Refining an antibody interface against a bacterial MpsC domain

The surface that this antibody Fv covers is mostly helical, a patch of leucine, valine and methionine side chains mixed with threonines and charged residues, with loops contributing the rest. It belongs to a bacterial Na+-translocating membrane potential-generating system MpsC domain-containing protein. All structures and outcomes described here are computational predictions, not laboratory measurements.

Target sequence: MTKGQIEAKISEAVSKFEIEYMGRGPKQIKTIITEDIIVVRLIGFLSPTEKKLAQTKEGIELIKKVRATLFENAKDDLANLIKQVIDVDIAGIYSDVNTVNGEKVIVITLNENLEKKLSQ

Starting antibody: VH: QVQLVQSGAEVKKPGASVKVSCKASGYIGISSFIHWVRQAPGQGLEWMGYIILRTGITKYNEKFKGKATMTSDTSASTAYMELSSLRSDDTAVYYCARPDSDEGLAMAYWGQGTTVTVSS VL: DIVMTQSPSTLSASVGDRVTITCKASQSIGDFLAWYQQKPGKAPKLLISDATTLQSGVPSRFSGSGSGTEFTLTISSLQPDDFATYFCQQYYSLPYTFGQGTKLEIK

Structure prediction before any mutation:
Amino acid sequence: MTKGQIEAKISEAVSKFEIEYMGRGPKQIKTIITEDIIVVRLIGFLSPTEKKLAQTKEGIELIKKVRATLFENAKDDLANLIKQVIDVDIAGIYSDVNTVNGEKVIVITLNENLEKKLSQ
Amino acid sequence: QVQLVQSGAEVKKPGASVKVSCKASGYIGISSFIHWVRQAPGQGLEWMGYIILRTGITKYNEKFKGKATMTSDTSASTAYMELSSLRSDDTAVYYCARPDSDEGLAMAYWGQGTTVTVSS
Amino acid sequence: DIVMTQSPSTLSASVGDRVTITCKASQSIGDFLAWYQQKPGKAPKLLISDATTLQSGVPSRFSGSGSGTEFTLTISSLQPDDFATYFCQQYYSLPYTFGQGTKLEIK
Repeated sequence: MTKGQIEAKISEAVSKFEIEYMGRGPKQIKTIITEDIIVVRLIGFLSPTEKKLAQTKEGIELIKKVRATLFENAKDDLANLIKQVIDVDIAGIYSDVNTVNGEKVIVITLNENLEKKLSQ
Repeated sequence: QVQLVQSGAEVKKPGASVKVSCKASGYIGISSFIHWVRQAPGQGLEWMGYIILRTGITKYNEKFKGKATMTSDTSASTAYMELSSLRSDDTAVYYCARPDSDEGLAMAYWGQGTTVTVSS
Repeated sequence: DIVMTQSPSTLSASVGDRVTITCKASQSIGDFLAWYQQKPGKAPKLLISDATTLQSGVPSRFSGSGSGTEFTLTISSLQPDDFATYFCQQYYSLPYTFGQGTKLEIK
């Protein structure tokens, strides 16, 4: 399959993960495969409740603590969903949220150069 | 359709403990706060603390640290509050309450209340 | 702790009257303010969230106003169902706190 088709399938897998484990999906999701890295940007993921919390320092800390706790508990399930789309091993999965702009980034590092593999 | 159903009334002697349950139905989001609020006879409302069901993260009103212990069972969608070393001035109605998970922070849903009576 | 002070503590009024209840915060809470109605033997009911937002199913004769430190709950034309105790509550800073309540009685 093309690089773009794999990027779209990864976006679908991450969206499924967010709905199932985080309670809601993002408004937009963009996936980029570059070298041995997959970068997933999730845009518009904060709920109205979280947007209200984000107006205070205590609320920001709470959002980050809750989402980090849930992510760590479900990390392996995300890895399994992504492995159904790609045929290279995952070296690591990382994430953070930006409560100011409502954006989340997931970075997936791989044991091989997937971009090069897909161009062949 | 969110509902909060609490355990029944309790009569206890001083020095005993009591565990009140609060079962939530309907959608449980990642920021599903369950608040505990007490109301002594003829008195106003007093916030005791909250627990977030899916993570077990708690915050207590300092007044009730050591008196109240909040726990949760996410698989049963149930929050618990245990009151220890009961005294006659712990006699009150204890409510659980929650915001809409995705739509704000104010306590949109309330349990029916659990009356705890402490008498010798 | 943020102290929420309601006035008056008790209010006597007739059906059809316009009623105003005020709530003062000891420091700014922005719009992190809710109003609840409570009838004897019943749990509180949310009327207004975020100072001004009317909750679904709440009659339009109820309105909230204010921000920062002063807030007002207004009932434009009292109905028999409105005789109850009213509480404001802040959720800006821990611990969350309620006002002492305003009992609205029939005159």

Numbering is sequential along each chain, not by an antibody scheme. Antibody residues are marked heavy or light, and unmarked residues belong to the target. At the start, heavy I30, F33, I52, T55 and I57 cover the patch around L53, L62, V66 and L70. The heavy CDR-H3 loop offers backbone hydrogen bonds to T49, while light D31 and light D50 pair with K52. Each trial modifies the template, the best design so far, and is judged against it.

Trial 1 replaces D with Q at light position 50, where the aspartate forms a salt bridge with K52. The predicted outcome is a large loss of binding. The variant cannot be placed reliably on the target, so its contacts are unknown. Glutamine is polar but neutral, which suggests that the negative charge matters.

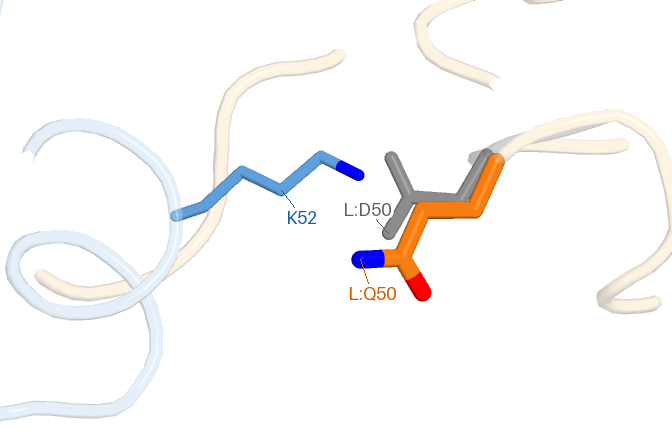
D to Q at light position 50 is overlaid on the template's pose, with the old side chain gray, the new one orange and target K52 blue. Throughout, dashed lines are the polar contacts of just the one model drawn; only those that persist from model to model count as bonds in the text.

Trial 2 changes E to L at heavy position 103, whose backbone hydrogen-bonds to T49. Versus the template, this variant is predicted to be a much weaker binder, and it finds no dependable position on the target. Leucine has the same backbone groups, so the original contact does not explain the result.

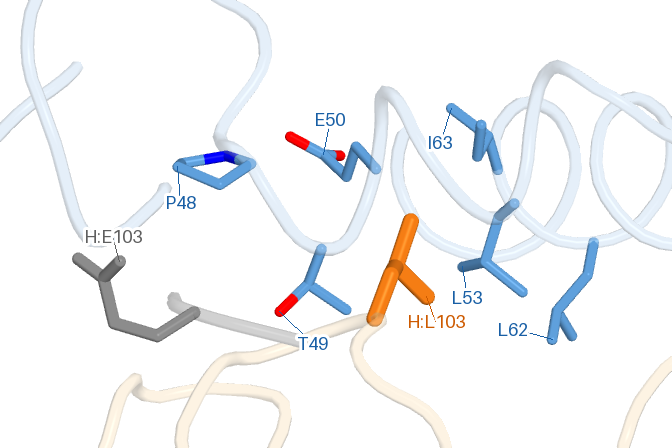
E to L at heavy position 103 is overlaid on the template's pose near target P48, T49, E50 and L53.

Trial 3 changes D to M at heavy position 100, which only grazes T49. Computed affinity decreases sharply, and no clear binding arrangement emerges. So slight a contact does not account for this, although the aspartate might help shape its loop.

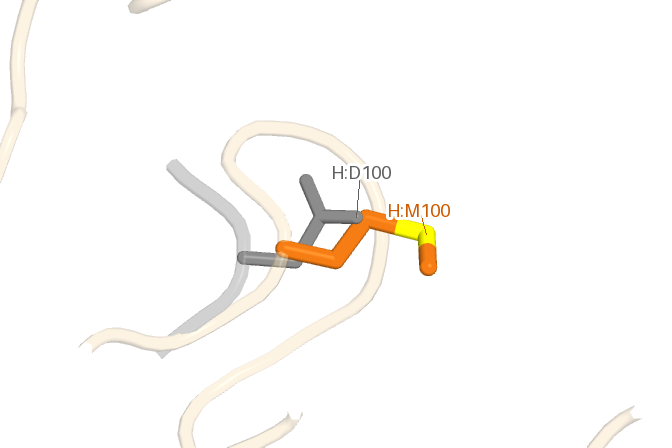
D to M at heavy position 100 is shown with no target residue near enough to draw.

Trial 4 combines I to Q at heavy position 57 with E to M at heavy position 103. The isoleucine rests against K65 and V66, and the glutamate's backbone bonds to T49. The modelled outcome is a large loss of binding, with the placement left uncertain. Either a more polar side chain beside V66 or the removal of the glutamate could be responsible.

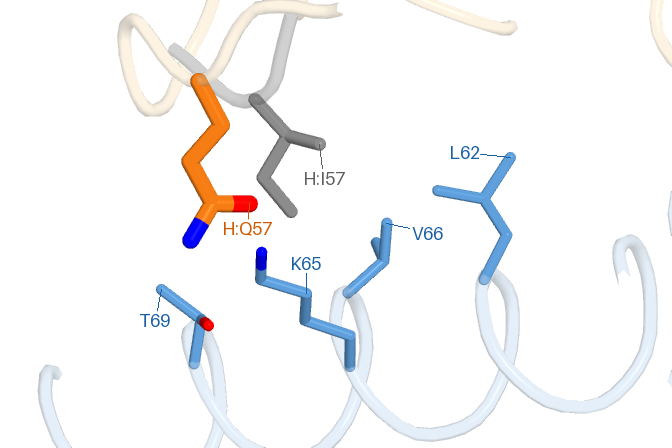
I to Q at heavy position 57 is overlaid on the template's pose beside target L62, K65, V66 and T69.

Trial 5 pairs E to A at heavy position 103 with D to F at light position 50, altering partners of T49 and K52 respectively. This variant is expected to bind far more weakly than the template, and its complex is poorly defined. Each replacement removes a carboxylate whose loss has already proved costly, but their effects cannot be separated here.

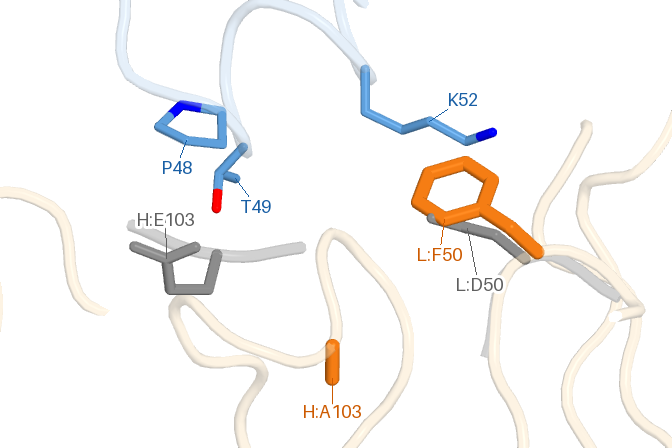
D to F at light position 50 and E to A at heavy position 103 are overlaid on the template's pose with target P48, T49 and K52.

Trial 6 changes S to D at heavy position 101, another residue that bonds to T49 through its backbone. Predicted affinity increases, and the variant becomes the template. Heavy D101 keeps that bond and adds a backbone-to-backbone hydrogen bond with T49, while neighbouring heavy D102 gains a salt bridge to R24. Since the new contacts do not use the new side chain, the aspartate probably acts by adjusting how the loop sits.

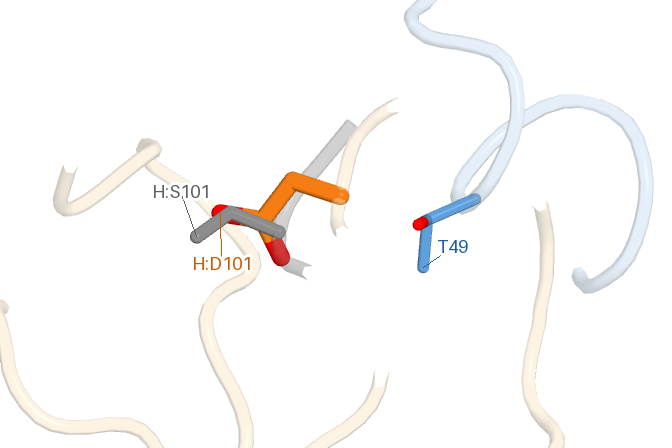
S to D at heavy position 101 is shown beside target T49.

Trial 7 changes F to Q at light position 32, where the ring lies against K52, Q55 and T56. The computed result is a large loss of binding. Glutamine hydrogen-bonds to Q55, but the ring's packing is gone, as is that of light D50 against K52. A polar link appears to be a poor exchange for a broad aromatic face.

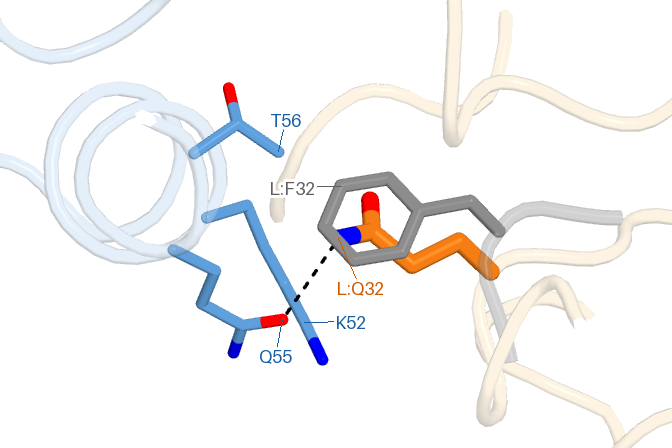
F to Q at light position 32 is shown with target K52, Q55 and T56.

Trial 8 changes D to E at heavy position 102, the salt-bridge partner of R24. The variant is predicted to bind about as well as the template, which stays unchanged. Glutamate keeps the bridge, so the flexible arginine apparently accommodates either length of acidic side chain.

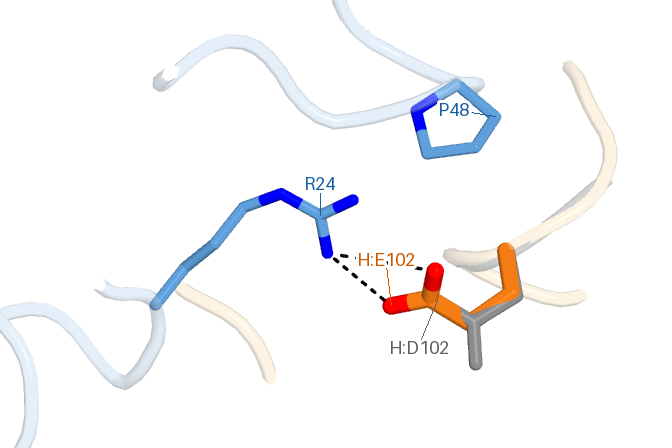
D to E at heavy position 102 is shown with target R24 and P48.

Trial 9 combines R to T at heavy position 54 with D to R at light position 50. The original arginine hydrogen-bonds to the backbone of Y21, and the aspartate both touches and pairs with K52. Modelled affinity decreases steeply, leaving no trustworthy complex. A positive charge beside K52 may be repelled, and threonine may not reach Y21, but neither cause is isolated.

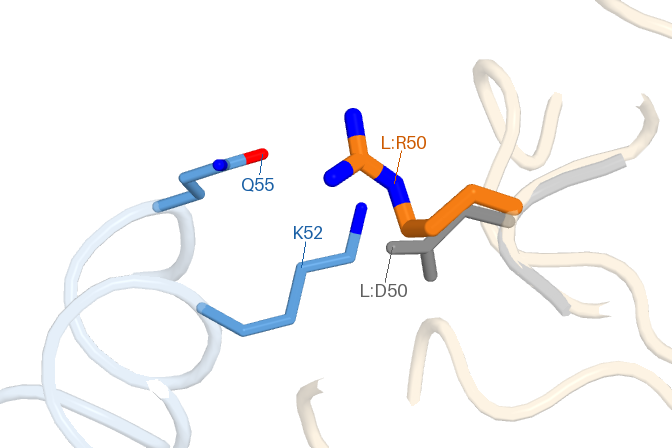
D to R at light position 50 is overlaid on the template's pose near target K52 and Q55.

Trial 10 changes D to I at light position 50, the same partner of K52. The predicted outcome is a large loss of binding, without a settled placement. Glutamine, phenylalanine, arginine and isoleucine differ widely, yet none supplies a negative charge, the simplest explanation that fits all the variants here.

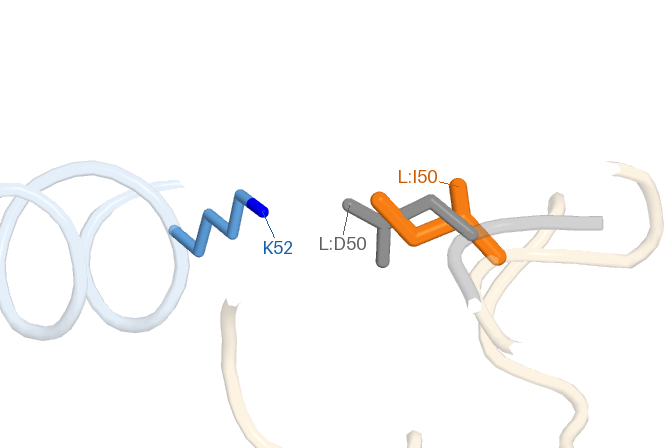
D to I at light position 50 is shown beside target K52.

Trial 11 makes I to L at heavy position 30 and G to A at heavy position 104. The isoleucine contacts M22, R67 and L70, and the glycine's backbone bonds to T49. The variant is modelled as a roughly equal binder, and neither replacement is kept. Leucine retains M22 and L70 but loses R67, alanine only brushes T49, and heavy L105 gains contact with T49. Small losses and gains may cancel.

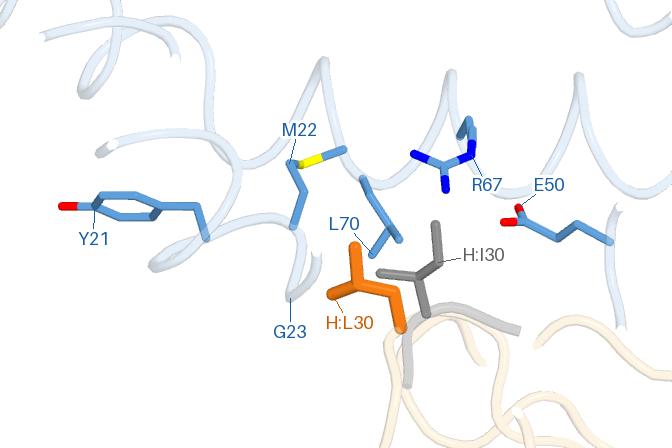
I to L at heavy position 30 is shown among target residues including M22, E50, R67 and L70.

Trial 12 changes F to K at heavy position 33, whose ring sits against T49, L53 and L62 in the template. Expected affinity decreases greatly, and the antibody's position becomes uncertain. Lysine probably fits badly because it brings a charge to a nonpolar surface and lacks the ring's breadth.

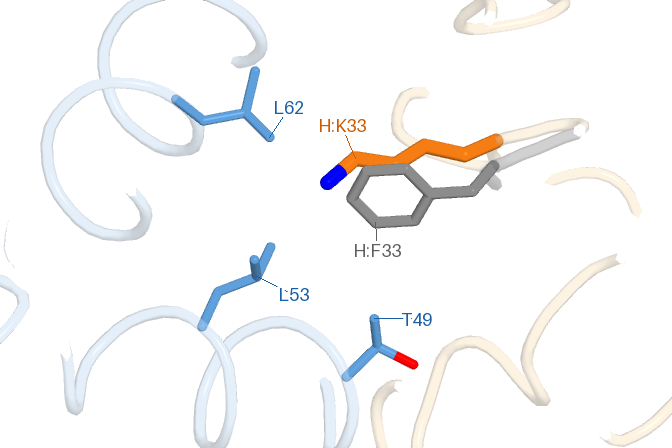
F to K at heavy position 33 is overlaid on the template's pose with target T49, L53 and L62.

Trial 13 makes D to A at heavy position 101 and G to T at heavy position 104, both backbone partners of T49. The computed outcome is a loss of binding. Alanine still bonds to T49 but gives up the backbone-to-backbone link, and threonine scarcely reaches T49. The loop's poorer hydrogen bonding is a likely cause, though the share of each replacement is unknown.

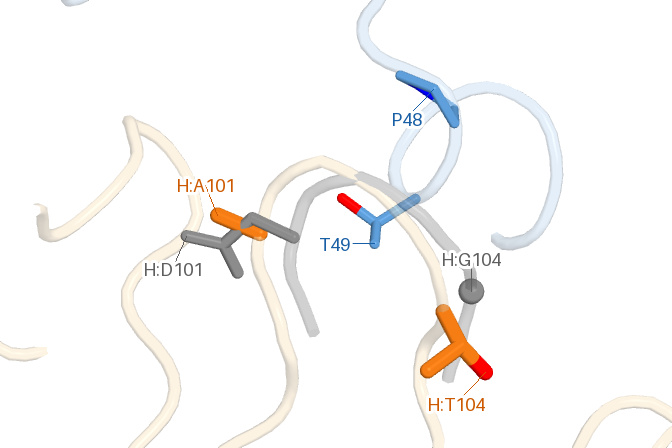
D to A at heavy position 101 and G to T at heavy position 104 are shown with target P48 and T49.

Trial 14 changes I to L at heavy position 52, which leans on L62. The variant is predicted to be the stronger binder and becomes the template, retaining heavy D101. Leucine still contacts L62, while heavy D101 gains a salt bridge to R24 and hydrogen bonds to S47 and T49. Moving the side chain's branch point may let the antibody seat differently, with benefits in another loop.

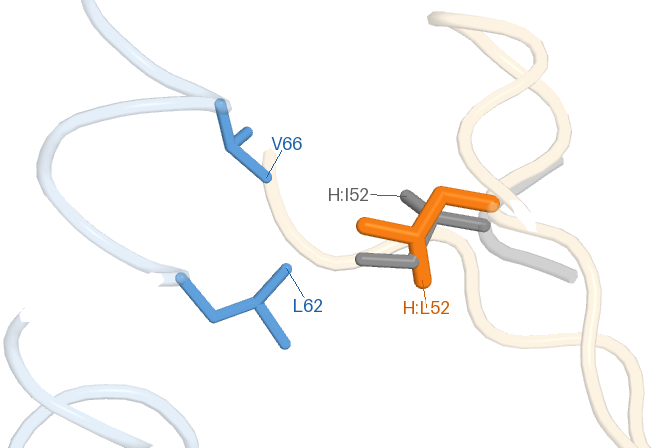
I to L at heavy position 52 is shown with target L62 and V66.

Trial 15 combines F to V at heavy position 33 with F to W at light position 32. The heavy ring touches T49, L53 and L62, and the light ring touches K52, Q55 and T56. Predicted affinity decreases sharply. Tryptophan preserves the light ring's contacts, but valine makes no lasting contact. Heavy S31 gains packing and a hydrogen bond with E50, while heavy I30 loses E50 and heavy D101 loses R24 and S47. The smaller valine is a plausible cause, although tryptophan is not tested alone.

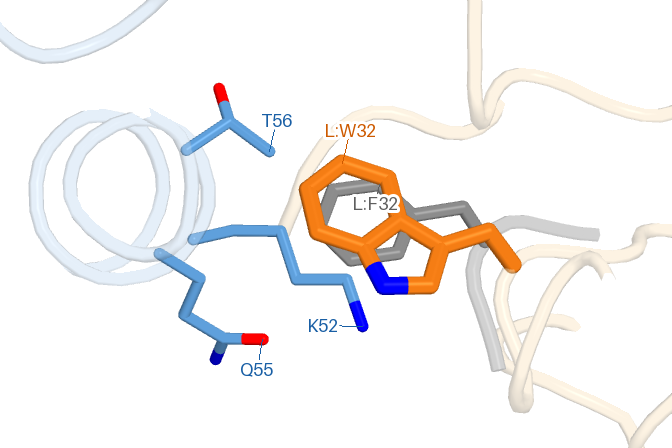
F to W at light position 32 is shown with target K52, Q55 and T56.

Trial 16 makes S to L at heavy position 31 and D to E at heavy position 102. The serine only skims T49 and E50, and the aspartate pairs with R24. The modelled outcome is a gain in binding, and both replacements enter the template. Leucine nestles against T49, E50, L53 and V66, and glutamate keeps the bridge, although heavy F33 loses T49 and heavy D101 loses R24 and S47. Because the glutamate alone makes little difference on an earlier template, the gain probably comes from leucine filling underused space.

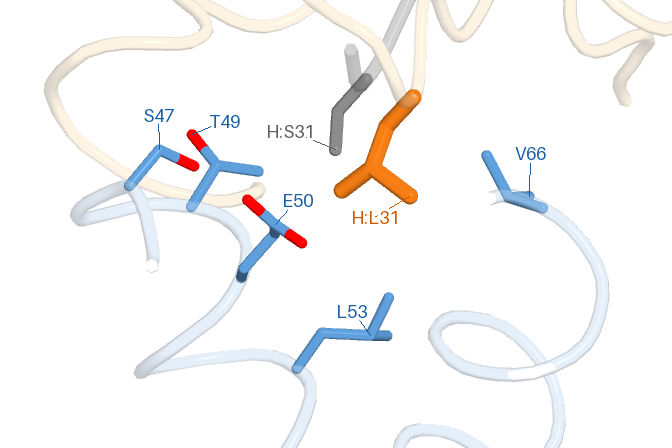
S to L at heavy position 31 is shown with target S47, T49, E50, L53 and V66.

Trial 17 changes R to M at heavy position 54, where arginine bonds to the backbone of Y21 and lies along L70. Versus the template, the variant is predicted to be the weaker binder and is set aside. Methionine makes only marginal contact with L70. Its side chain cannot donate a hydrogen bond, which likely explains the loss.

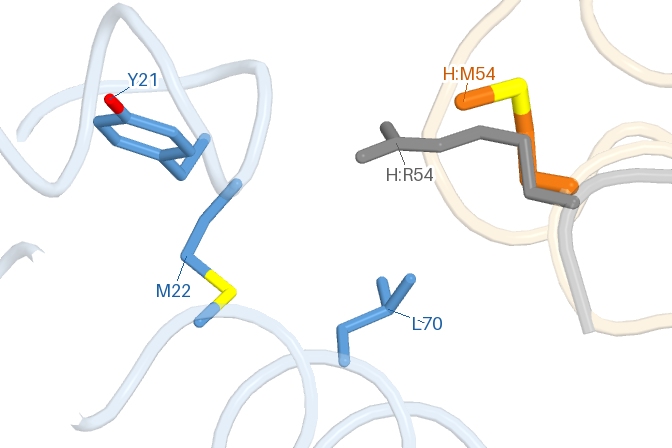
R to M at heavy position 54 is shown with target Y21, M22 and L70.

The best design overall is that of trial 16, predicted to bind far better than the start. Its replacements all lie in the heavy chain: S to L at position 31, I to L at position 52, S to D at position 101 and D to E at position 102.

Final antibody: VH: QVQLVQSGAEVKKPGASVKVSCKASGYIGILSFIHWVRQAPGQGLEWMGYILLRTGITKYNEKFKGKATMTSDTSASTAYMELSSLRSDDTAVYYCARPDDEEGLAMAYWGQGTTVTVSS VL: DIVMTQSPSTLSASVGDRVTITCKASQSIGDFLAWYQQKPGKAPKLLISDATTLQSGVPSRFSGSGSGTEFTLTISSLQPDDFATYFCQQYYSLPYTFGQGTKLEIK

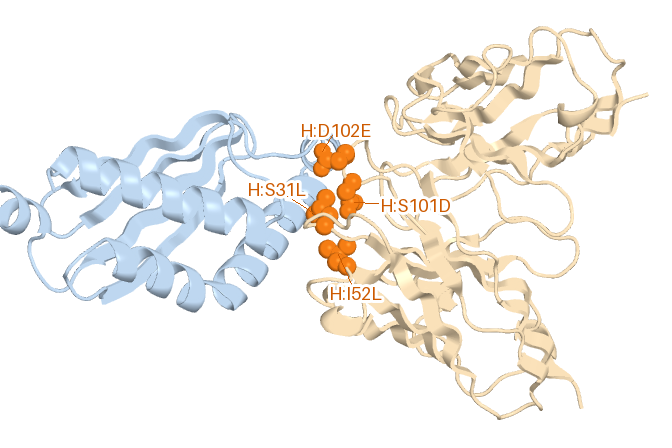
The final complex is shown with the target pale blue, the antibody pale orange and the side chains that differ from the start as orange spheres.

Against this target, the predictions favor nonpolar cover for the helical patch around L53, L62, V66 and L70: leucine at heavy positions 31 and 52 and phenylalanine at heavy 33, supported by heavy I30, T55, I57 and L105. They favor arginine at heavy 54 to reach the backbone of Y21. Around K52 they favor aspartate at light 50 and an aromatic face at light 32, with light D31 also pairing with the lysine.

In heavy CDR-H3, the predictions favor a backbone that hydrogen-bonds to T49, with aspartates at positions 100 and 101, either acid at 102 to meet R24, glutamate at 103 and probably a small residue at 104. They disfavor removing the loop's acids even where direct contact is slight, removing the negative charge at light 50, and trading the interface rings for polar, charged or probably much smaller side chains.